# Mutating an antibody Fv against a Streptomyces DUF4873 domain-containing protein

Target, a DUF4873 domain-containing protein from Streptomyces: MKSYTGNAVVLVNAREIEAEVDMRQHIEYVQVGKDHLPGPTSWDGRLSVPAREGWTIESADQPHLLIGDSAAEFLISGGDPSTGEFTIRGNGAQPF

Starting Fv, with VH and VL each numbered sequentially: VH: QVQLVQSGGEVKKPGASVKVSCKASGYGSDLYAVSWVRQAPGQGLEWMGWIDAVYDETKYAQKVQGRVSMTIDTHTSTANMELRSLRSDDTAVYYCAKVRILVTDTGGFLELDVWGQGTTVTVSS VL: DVVMTQSPLSLPVTLGQPASISCRSSQSLLHSNGNNYLSWFQQRPGQSPRRLIYKGSNRDSGVPDRFSGSGSGTDFTLKISRVEAEDVGVYYCMQNFQEPLTFGGGTKVEIK

The two are predicted to dock like this:
């Protein structure tokens, strides 16, 4: 299980928004005979952006989270656009 | 990745208007923000302003304020700049540049990362 | 407005030798987040500008590693470690710390 806490960038249209995140990966392991093999992955956590950008994030079409050189699309799962504090989630490969 | 292709050169008389187009193409060619920069013959680069289509905002350099209009059609990924009431000192190569806005908690910063090939506008009587 | 001053205006260089271009701003371009909002562009003869360096020292994608940017605050330098024939052109610094965006006057690099 991977986790990441630190700086990130949210990519929305022409904007690159500085952000802070606390993210965790989840891997569903499936049993095949005696082996436990990795199945589907997901990831979720908290996203903090400047409050002024909160509604930009909430209304975004296909926003991406960039950490280092890796980017992945995410969905808003909760939070408050007026503060820029969100919970987010994604399926498949995490960007960390 | 993204390429910006501008409309062809134009010759205009003083007092006329010119409209220069800038179309994004290639992978990832969505166009949401553009800046315009011009270069008079033998001179350096002069920023003219920019447009953010997401927030429907424009900002123009003071020297061209009142004579310039900038638009982006996001469906066609085409930006346009119109300069009115042309004068001989508007003779220049006009460049569009794709803008990325780096947003921090204290402000945003404009990165001009991809430029068009330029459009020569000649104003002569 | 932020005034950007480049030197030298003309830089004749020998192939394979280093070149150094200076850019000075009338006010600090260093933001409290630690970044310098200063870019370098190359304009080859007859071509549009191409970004080489952003945020003072970050090389843009596809730019050869012989190009490097350094400096902070008000004083910035673009270095070419070994000049090649394709490096001929005019180099501009630009500040994007605040609007209006402003450029240096340019430095013409020529092979002597």
């Amino acid at each position: 299980m991977k986790s990441y806490t630190g700086n990130a960038v949210v990519l929305v249209n022409a904007r690159e928004i500085e952000a802070e995140v606390d993210m965790r990966q989840h891997i569903e392991y499936v049993q095949v005979g005696k082996d436990h093999l990795p199945g589907p992955t997901s990831w979720d956590g908290r996203l903090s952006v400047p409050a002024r950008e909160g509604w930009t994030i909430e209304s975004a079409d296909q926003p991406h989270l960039l950490i280092g050189d890796s980017a992945a699309e995410f969905l808003i799962s909760g939070g408050d656009p007026s503060t820029g504090e969100f919970t987010i989630r994604g399926n498949g490969a995490q960007p960390f | 990745q993204v390429q910006l292709v501008q409309s062809g050169g134009e010759v205009k008389k003083p007092g006329a208007s010119v409209k220069v187009s800038c179309k994004a193409s290639g992978y990832g060619s969505d166009l949401y923000a553009v800046s315009w920069v011009r270069q008079a013959p033998g001179q350096g680069l002069e920023w003219m302003g920019w447009i953010d289509a997401v927030y429907d905002e424009t900002k123009y350099a003071q020297k061209v304020q009142g004579r310039v209009s900038m638009t982006i059609d996001t469906h066609t990924s085409t930006a346009n700049m119109e300069l009115r009431s042309l004068r001989s000192d508007d003779t220049a190569v006009y460049y569009c540049a794709k803008v990325r806005i780096l947003v921090t908690d204290t402000g945003g910063f404009l990165e001009l990362d991809v430029w068009g090939q330029g459009t020569t506008v000649t104003v002569s009587s | 407005d932020v005034v950007m001053t480049q030197s030298p205006l003309s830089l004749p260089v020998t192939l394979g030798q280093p070149a150094s271009i200076s850019c000075r701003s009338s006010q600090s371009l260093l933001h409290s987040n630690g970044n310098n909002y200063l870019s370098w562009f190359q304009q080859r003869p007859g071509q549009s500008p191409r970004r080489l360096i952003y945020k003072g020292s970050n090389r843009d994608s596809g730019v050869p590693d012989r190009f490097s940017g350094s400096g902070s605050g008000t004083d910035f330098t673009l270095k070419i470690s070994r000049v090649e024939a394709e490096d001929v052109g005019v180099y501009y610094c630009m500040q994007n710390f605040q609007e209006p965006l402003t450029f240096g006057g340019g430095t013409k690099v020529e092979i002597k």

All structures and binding effects here were predicted by computation, not measured.

## 1. VH V103T

When VH V103T was introduced, predicted binding became far looser. In CDR-H3, VH V103 had packed against target R15, I17 and E53 while pairing backbone to backbone with target E16 and E18. The candidate could not be placed reliably on the target. Threonine is close to valine in size, so its polar hydroxyl was the likely problem.

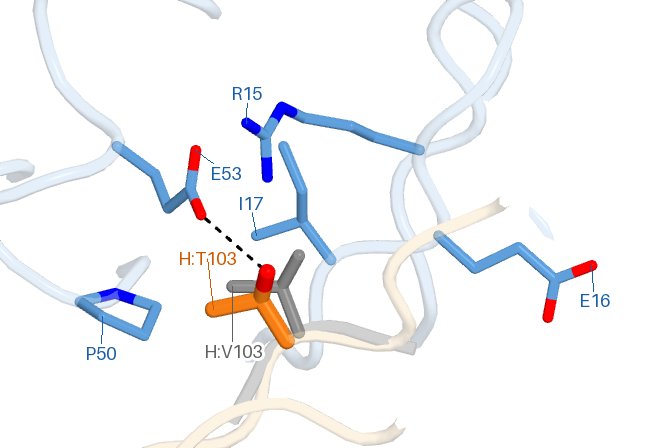
VH V103T near target R15, E16, I17, P50 and E53, with the old side chain gray, the new one orange and target residues blue. Dashes in these pictures mark polar contacts in a single prediction; a bond that most other predictions lack is treated as absent in the text.

## 2. VH V103E

The VH V103E variant's computed affinity decreased sharply, and its binding geometry was uncertain. Glutamate would have put a negative charge where valine had rested against target I17 and the acidic E53. As with threonine, the result suggested a need for a nonpolar side chain.

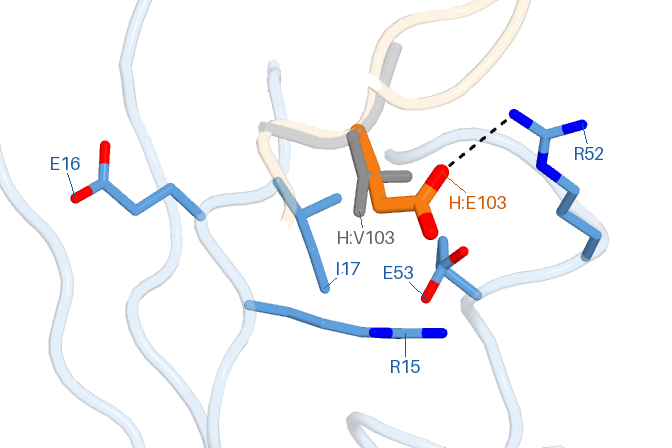
VH V103E with target R15, E16, I17, R52 and E53.

## 3. VH Y32N/V103P

In this binder, VH Y32N/V103P greatly reduced predicted binding, and no dependable complex emerged. Proline lacks the amide hydrogen needed for full backbone pairing with the target strand. In CDR-H1, asparagine removed the ring that had leaned on target N13. Either mutation could have contributed.

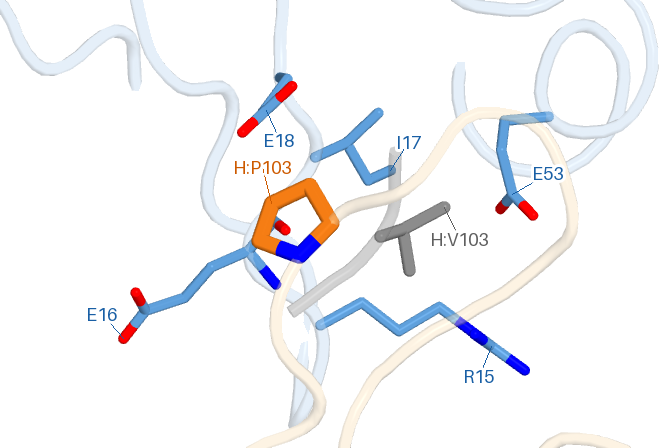
VH V103P laid onto the baseline pose, with target R15, E16, I17, E18 and E53.

## 4. VH V34L/Y55D/V99I

For VH V34L/Y55D/V99I, the modelled consequence for complex formation was a large loss. VH Y55, in CDR-H2, had packed against target R15 and hydrogen-bonded to target T56. VH V34 had made no consistent contact, and VH V99 had only grazed target A14. This made Y55D a plausible suspect, but it was not tested alone, and the candidate's placement was too uncertain to interpret.

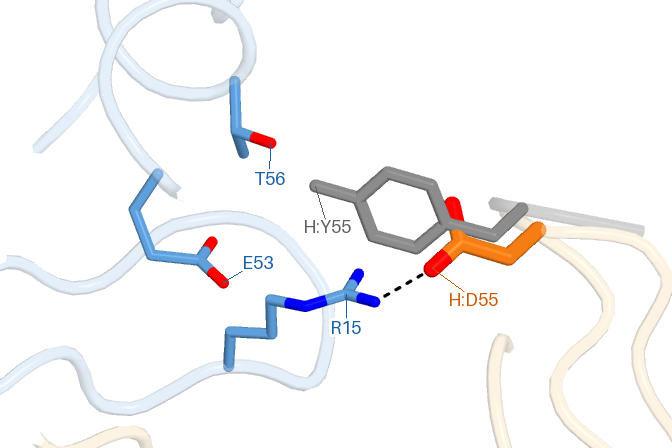
VH Y55D with target R15, E53 and T56.

## 5. VH D105A/VL D60A

The thing to know about VH D105A/VL D60A was that it strengthened the predicted interaction. In CDR-H3, VH D105 had lain against target P50, whereas alanine only brushed target E18 and P50. VL position 60, in CDR-L2, had no lasting contact before or after. Removing negative charge near target E18 may have helped, though the two effects were not separated. Both mutations entered the baseline.

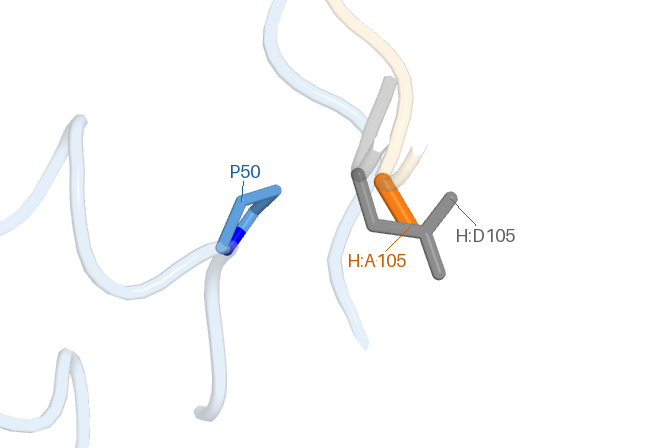
VH D105A with target P50.

## 6. VH G107S

In silico, VH G107S left affinity about the same. This CDR-H3 glycine had made no stable contact, and serine formed a hydrogen bond to target R52 through its backbone. The added bond brought no clear benefit, and the baseline kept glycine.

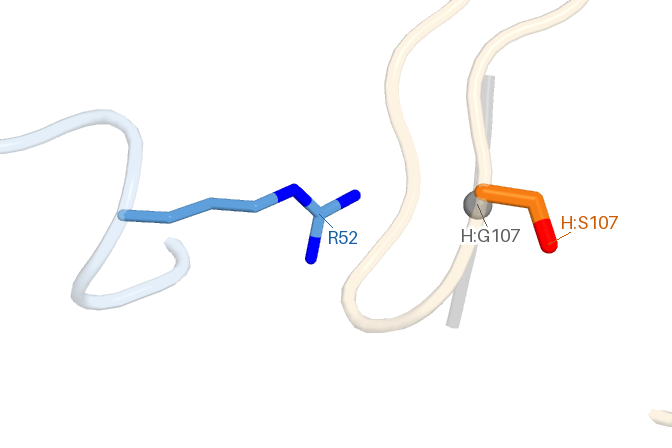
VH G107S with target R52.

## 7. VH Y55K

Introducing VH Y55K gave tighter predicted binding. In the baseline, tyrosine had packed against target R15 and hydrogen-bonded to target E53 and T56. Lysine kept the R15 packing and engaged the target helix through a salt bridge with E53 and a hydrogen bond to the R52 backbone.

These gains apparently outweighed the like charge of nearby target R15, the lost bond to target T56 and the loss of VH V103's packing against R15. VH K55 was carried forward.

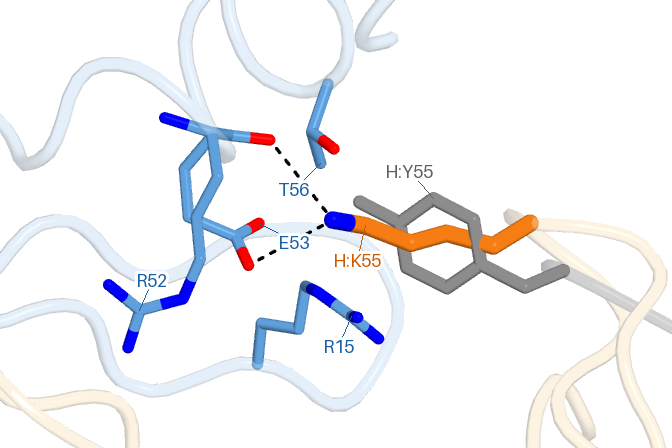
VH Y55K with target R15, R52, E53 and T56.

## 8. VH I101M

The VH I101M variant's predicted affinity decreased. At this CDR-H3 position, both residues paired with the backbone of target A14 and E16 and rested against target R15, so the contacts did not explain the loss. Beta-branched isoleucine may have supported the extended backbone better than flexible methionine. The baseline was retained.

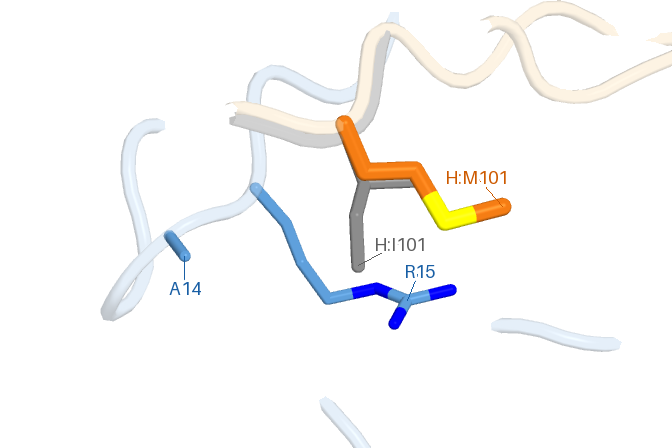
VH I101M with target A14 and R15.

## 9. VH V99I

In this binder, VH V99I did not appreciably alter modelled binding. Both side chains, at the base of CDR-H3, merely skimmed target A14, so the extra carbon probably had little to engage. The result also made V99I an unlikely sole cause of the loss in candidate 4. Valine stayed in the baseline.

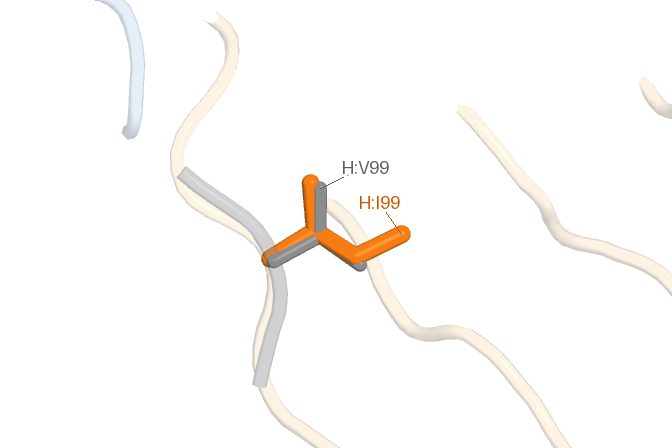
VH V99I, with no target residue close enough to be drawn.

## 10. VH L102I/G107F

For complex formation, VH L102I/G107F meant a predicted loss. Isoleucine packed against target E16 as leucine had. In this baseline, the VH G107 backbone already hydrogen-bonded to target R52, and phenylalanine kept that bond without adding a contact through its ring. The unchanged contacts left the loss unexplained, and neither mutation was kept.

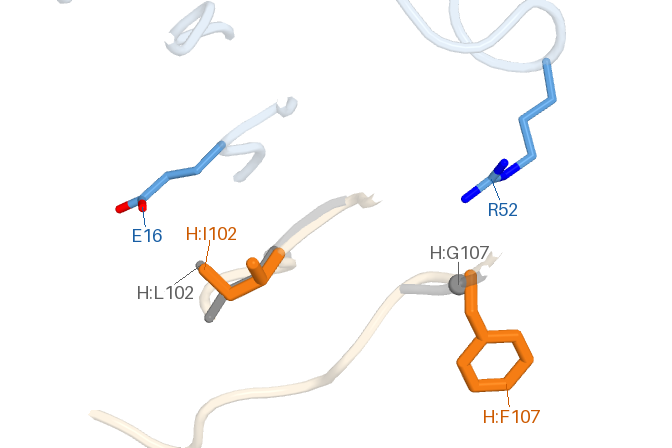
VH L102I/G107F with target E16 and R52.

## 11. VH G28N/K55D/A105P

The main finding for VH G28N/K55D/A105P was a much weaker computed interaction. VH D55 formed a salt bridge with target R15 but gave up lysine's links to target R52 and E53. VH P105 kept the backbone bond that alanine by then made to target R52 and added packing against target P50. VH V103 regained contact with target R15, while VH position 28 stayed off the interface.

An acid near target E53 was a likely liability, consistent with candidate 4, although neither candidate isolated it. The baseline stood.

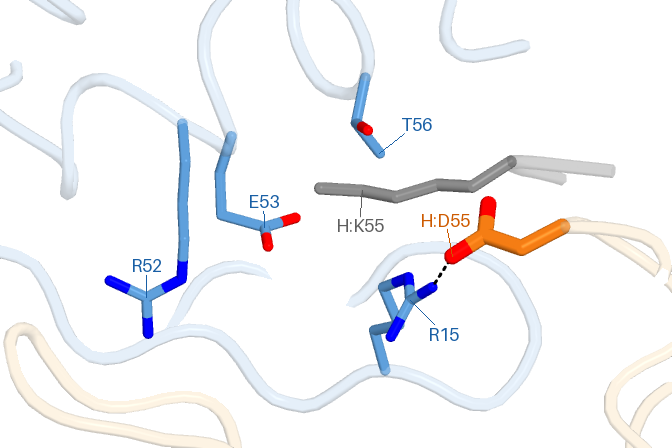
VH K55D with target R15, R52, E53 and T56.

## 12. VH R100K/G107S/G108S

In silico, VH R100K/G107S/G108S raised affinity for the target. All three sites lay in CDR-H3. Lysine preserved arginine's packing and salt bridge with target E16, and VH S107 preserved the backbone bond to target R52. VH S108 hydrogen-bonded to that same arginine, which glycine had scarcely reached.

The new bond offered a reasonable explanation, especially as G107S alone had been neutral earlier, but the gain could not be assigned to one mutation. All three joined the baseline.

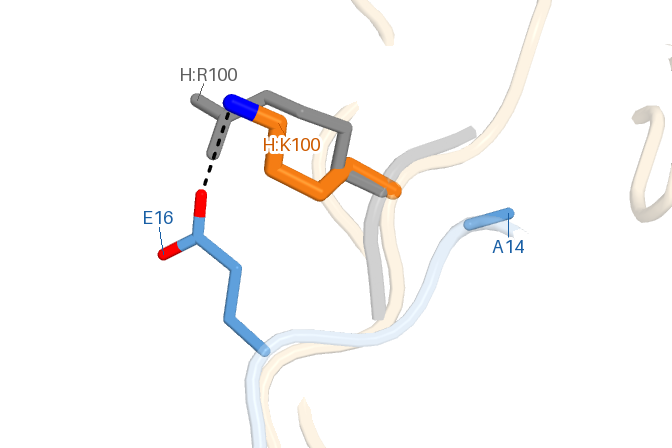
VH R100K with target A14 and E16.

## 13. VH K55Y/A105M/S107G

With VH K55Y/A105M/S107G introduced, modelled binding loosened. Tyrosine kept the contacts with target R15 and R52 and hydrogen-bonded to target E53 and T56, but the E53 salt bridge was gone. VH M105 traded the backbone bond to target R52 for packing against target V49 and P50, while VH G107 retained its own R52 bond. Losing the salt bridge probably mattered, given candidate 7, though the other changes may have contributed. The baseline was unchanged.

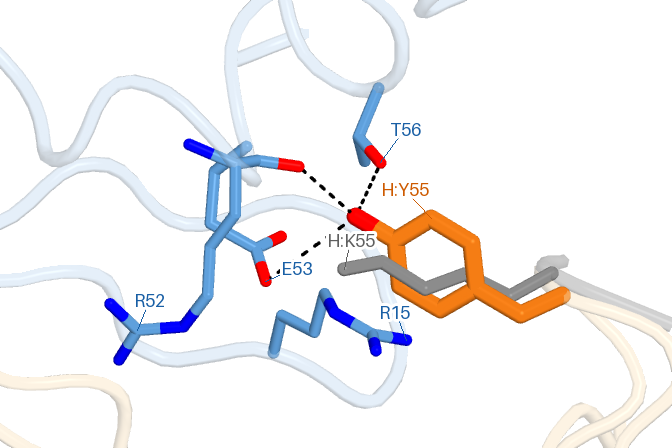
VH K55Y with target R15, R52, E53 and T56.

## 14. VH K100Y/S108Y

The VH K100Y/S108Y variant's expected affinity fell. VH Y100 packed against target A14 and E16 but replaced the E16 salt bridge with a hydrogen bond. VH Y108 lost serine's bond to target R52 and made only glancing contact. Extra packing, including that of VH Y32 against target A14, apparently did not compensate, and the candidate was set aside.

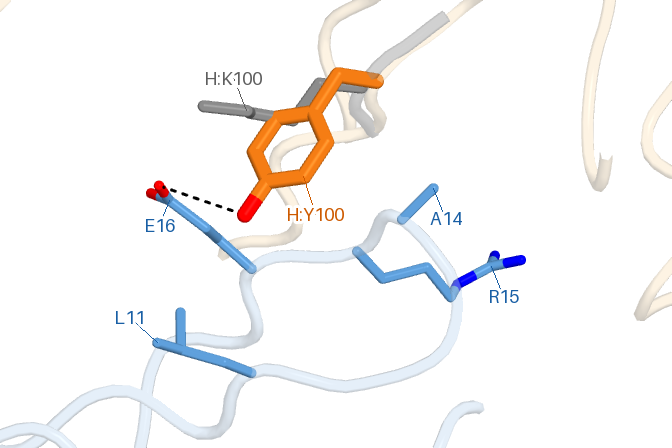
VH K100Y with target L11, A14, R15 and E16.

## 15. VH D52Y/VL N33F

In this binder, VH D52Y/VL N33F reduced predicted binding. VH D52, in CDR-H2, had formed a salt bridge with target R15. Tyrosine instead lay against R15 and hydrogen-bonded to the target N13 backbone, and VH K55 lost its contacts with target R15 and R52. In CDR-L1, VL F33 lost asparagine's faint contact with target E18.

The aspartate may have offset the charge of target R15, letting VH K55 sit beside it, but that mutation was not isolated. Neither change was adopted.

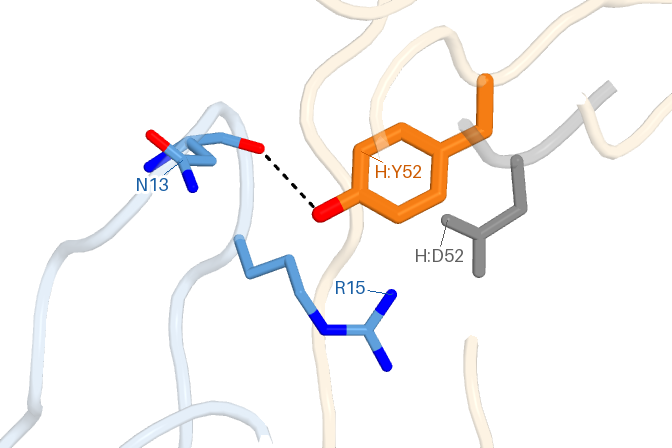
VH D52Y with target N13 and R15.

## Final design

Candidate 12 was the best overall, carrying VH Y55K/R100K/D105A/G107S/G108S and VL D60A. It was predicted to bind far better than the starting Fv, with a confidently modelled interface.

Final sequence: VH: QVQLVQSGGEVKKPGASVKVSCKASGYGSDLYAVSWVRQAPGQGLEWMGWIDAVKDETKYAQKVQGRVSMTIDTHTSTANMELRSLRSDDTAVYYCAKVKILVTATSSFLELDVWGQGTTVTVSS VL: DVVMTQSPLSLPVTLGQPASISCRSSQSLLHSNGNNYLSWFQQRPGQSPRRLIYKGSNRASGVPDRFSGSGSGTDFTLKISRVEAEDVGVYYCMQNFQEPLTFGGGTKVEIK

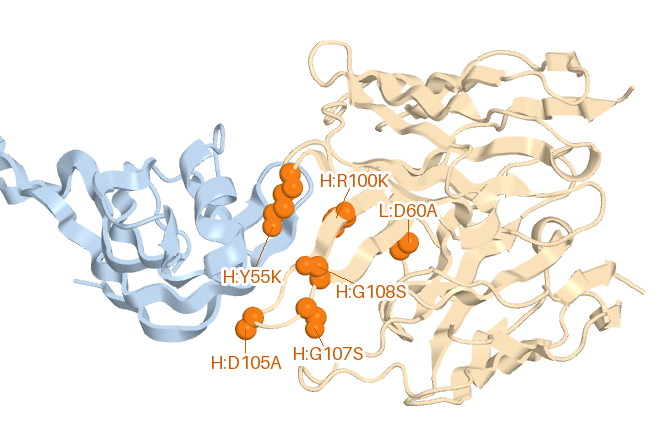
The whole final complex, with the target pale blue, the binder pale orange and side chains that differ from the start as orange spheres.

## What the predictions favored

The predictions favored a CDR-H3 whose backbone paired with target A14, E16 and E18 through VH I101 and V103, both nonpolar and beta-branched. VH L102 and T104 packed along the same strand, and VH Y32 and V54 covered target N13.

Complementary charges surrounded this core: VH D52 met target R15, VH K55 met target E53, and a basic residue at VH 100 met target E16. Small, uncharged residues at VH 105, 107 and 108 suited hydrogen bonding to target R52.

The clearest things to avoid were threonine or glutamate at VH 103 and methionine at VH 101. Combined mutations argued more tentatively against proline at VH 103, an acid at VH 55, tyrosine in place of the charges at VH 52 or 100, and bulky side chains at VH 105, 107 or 108.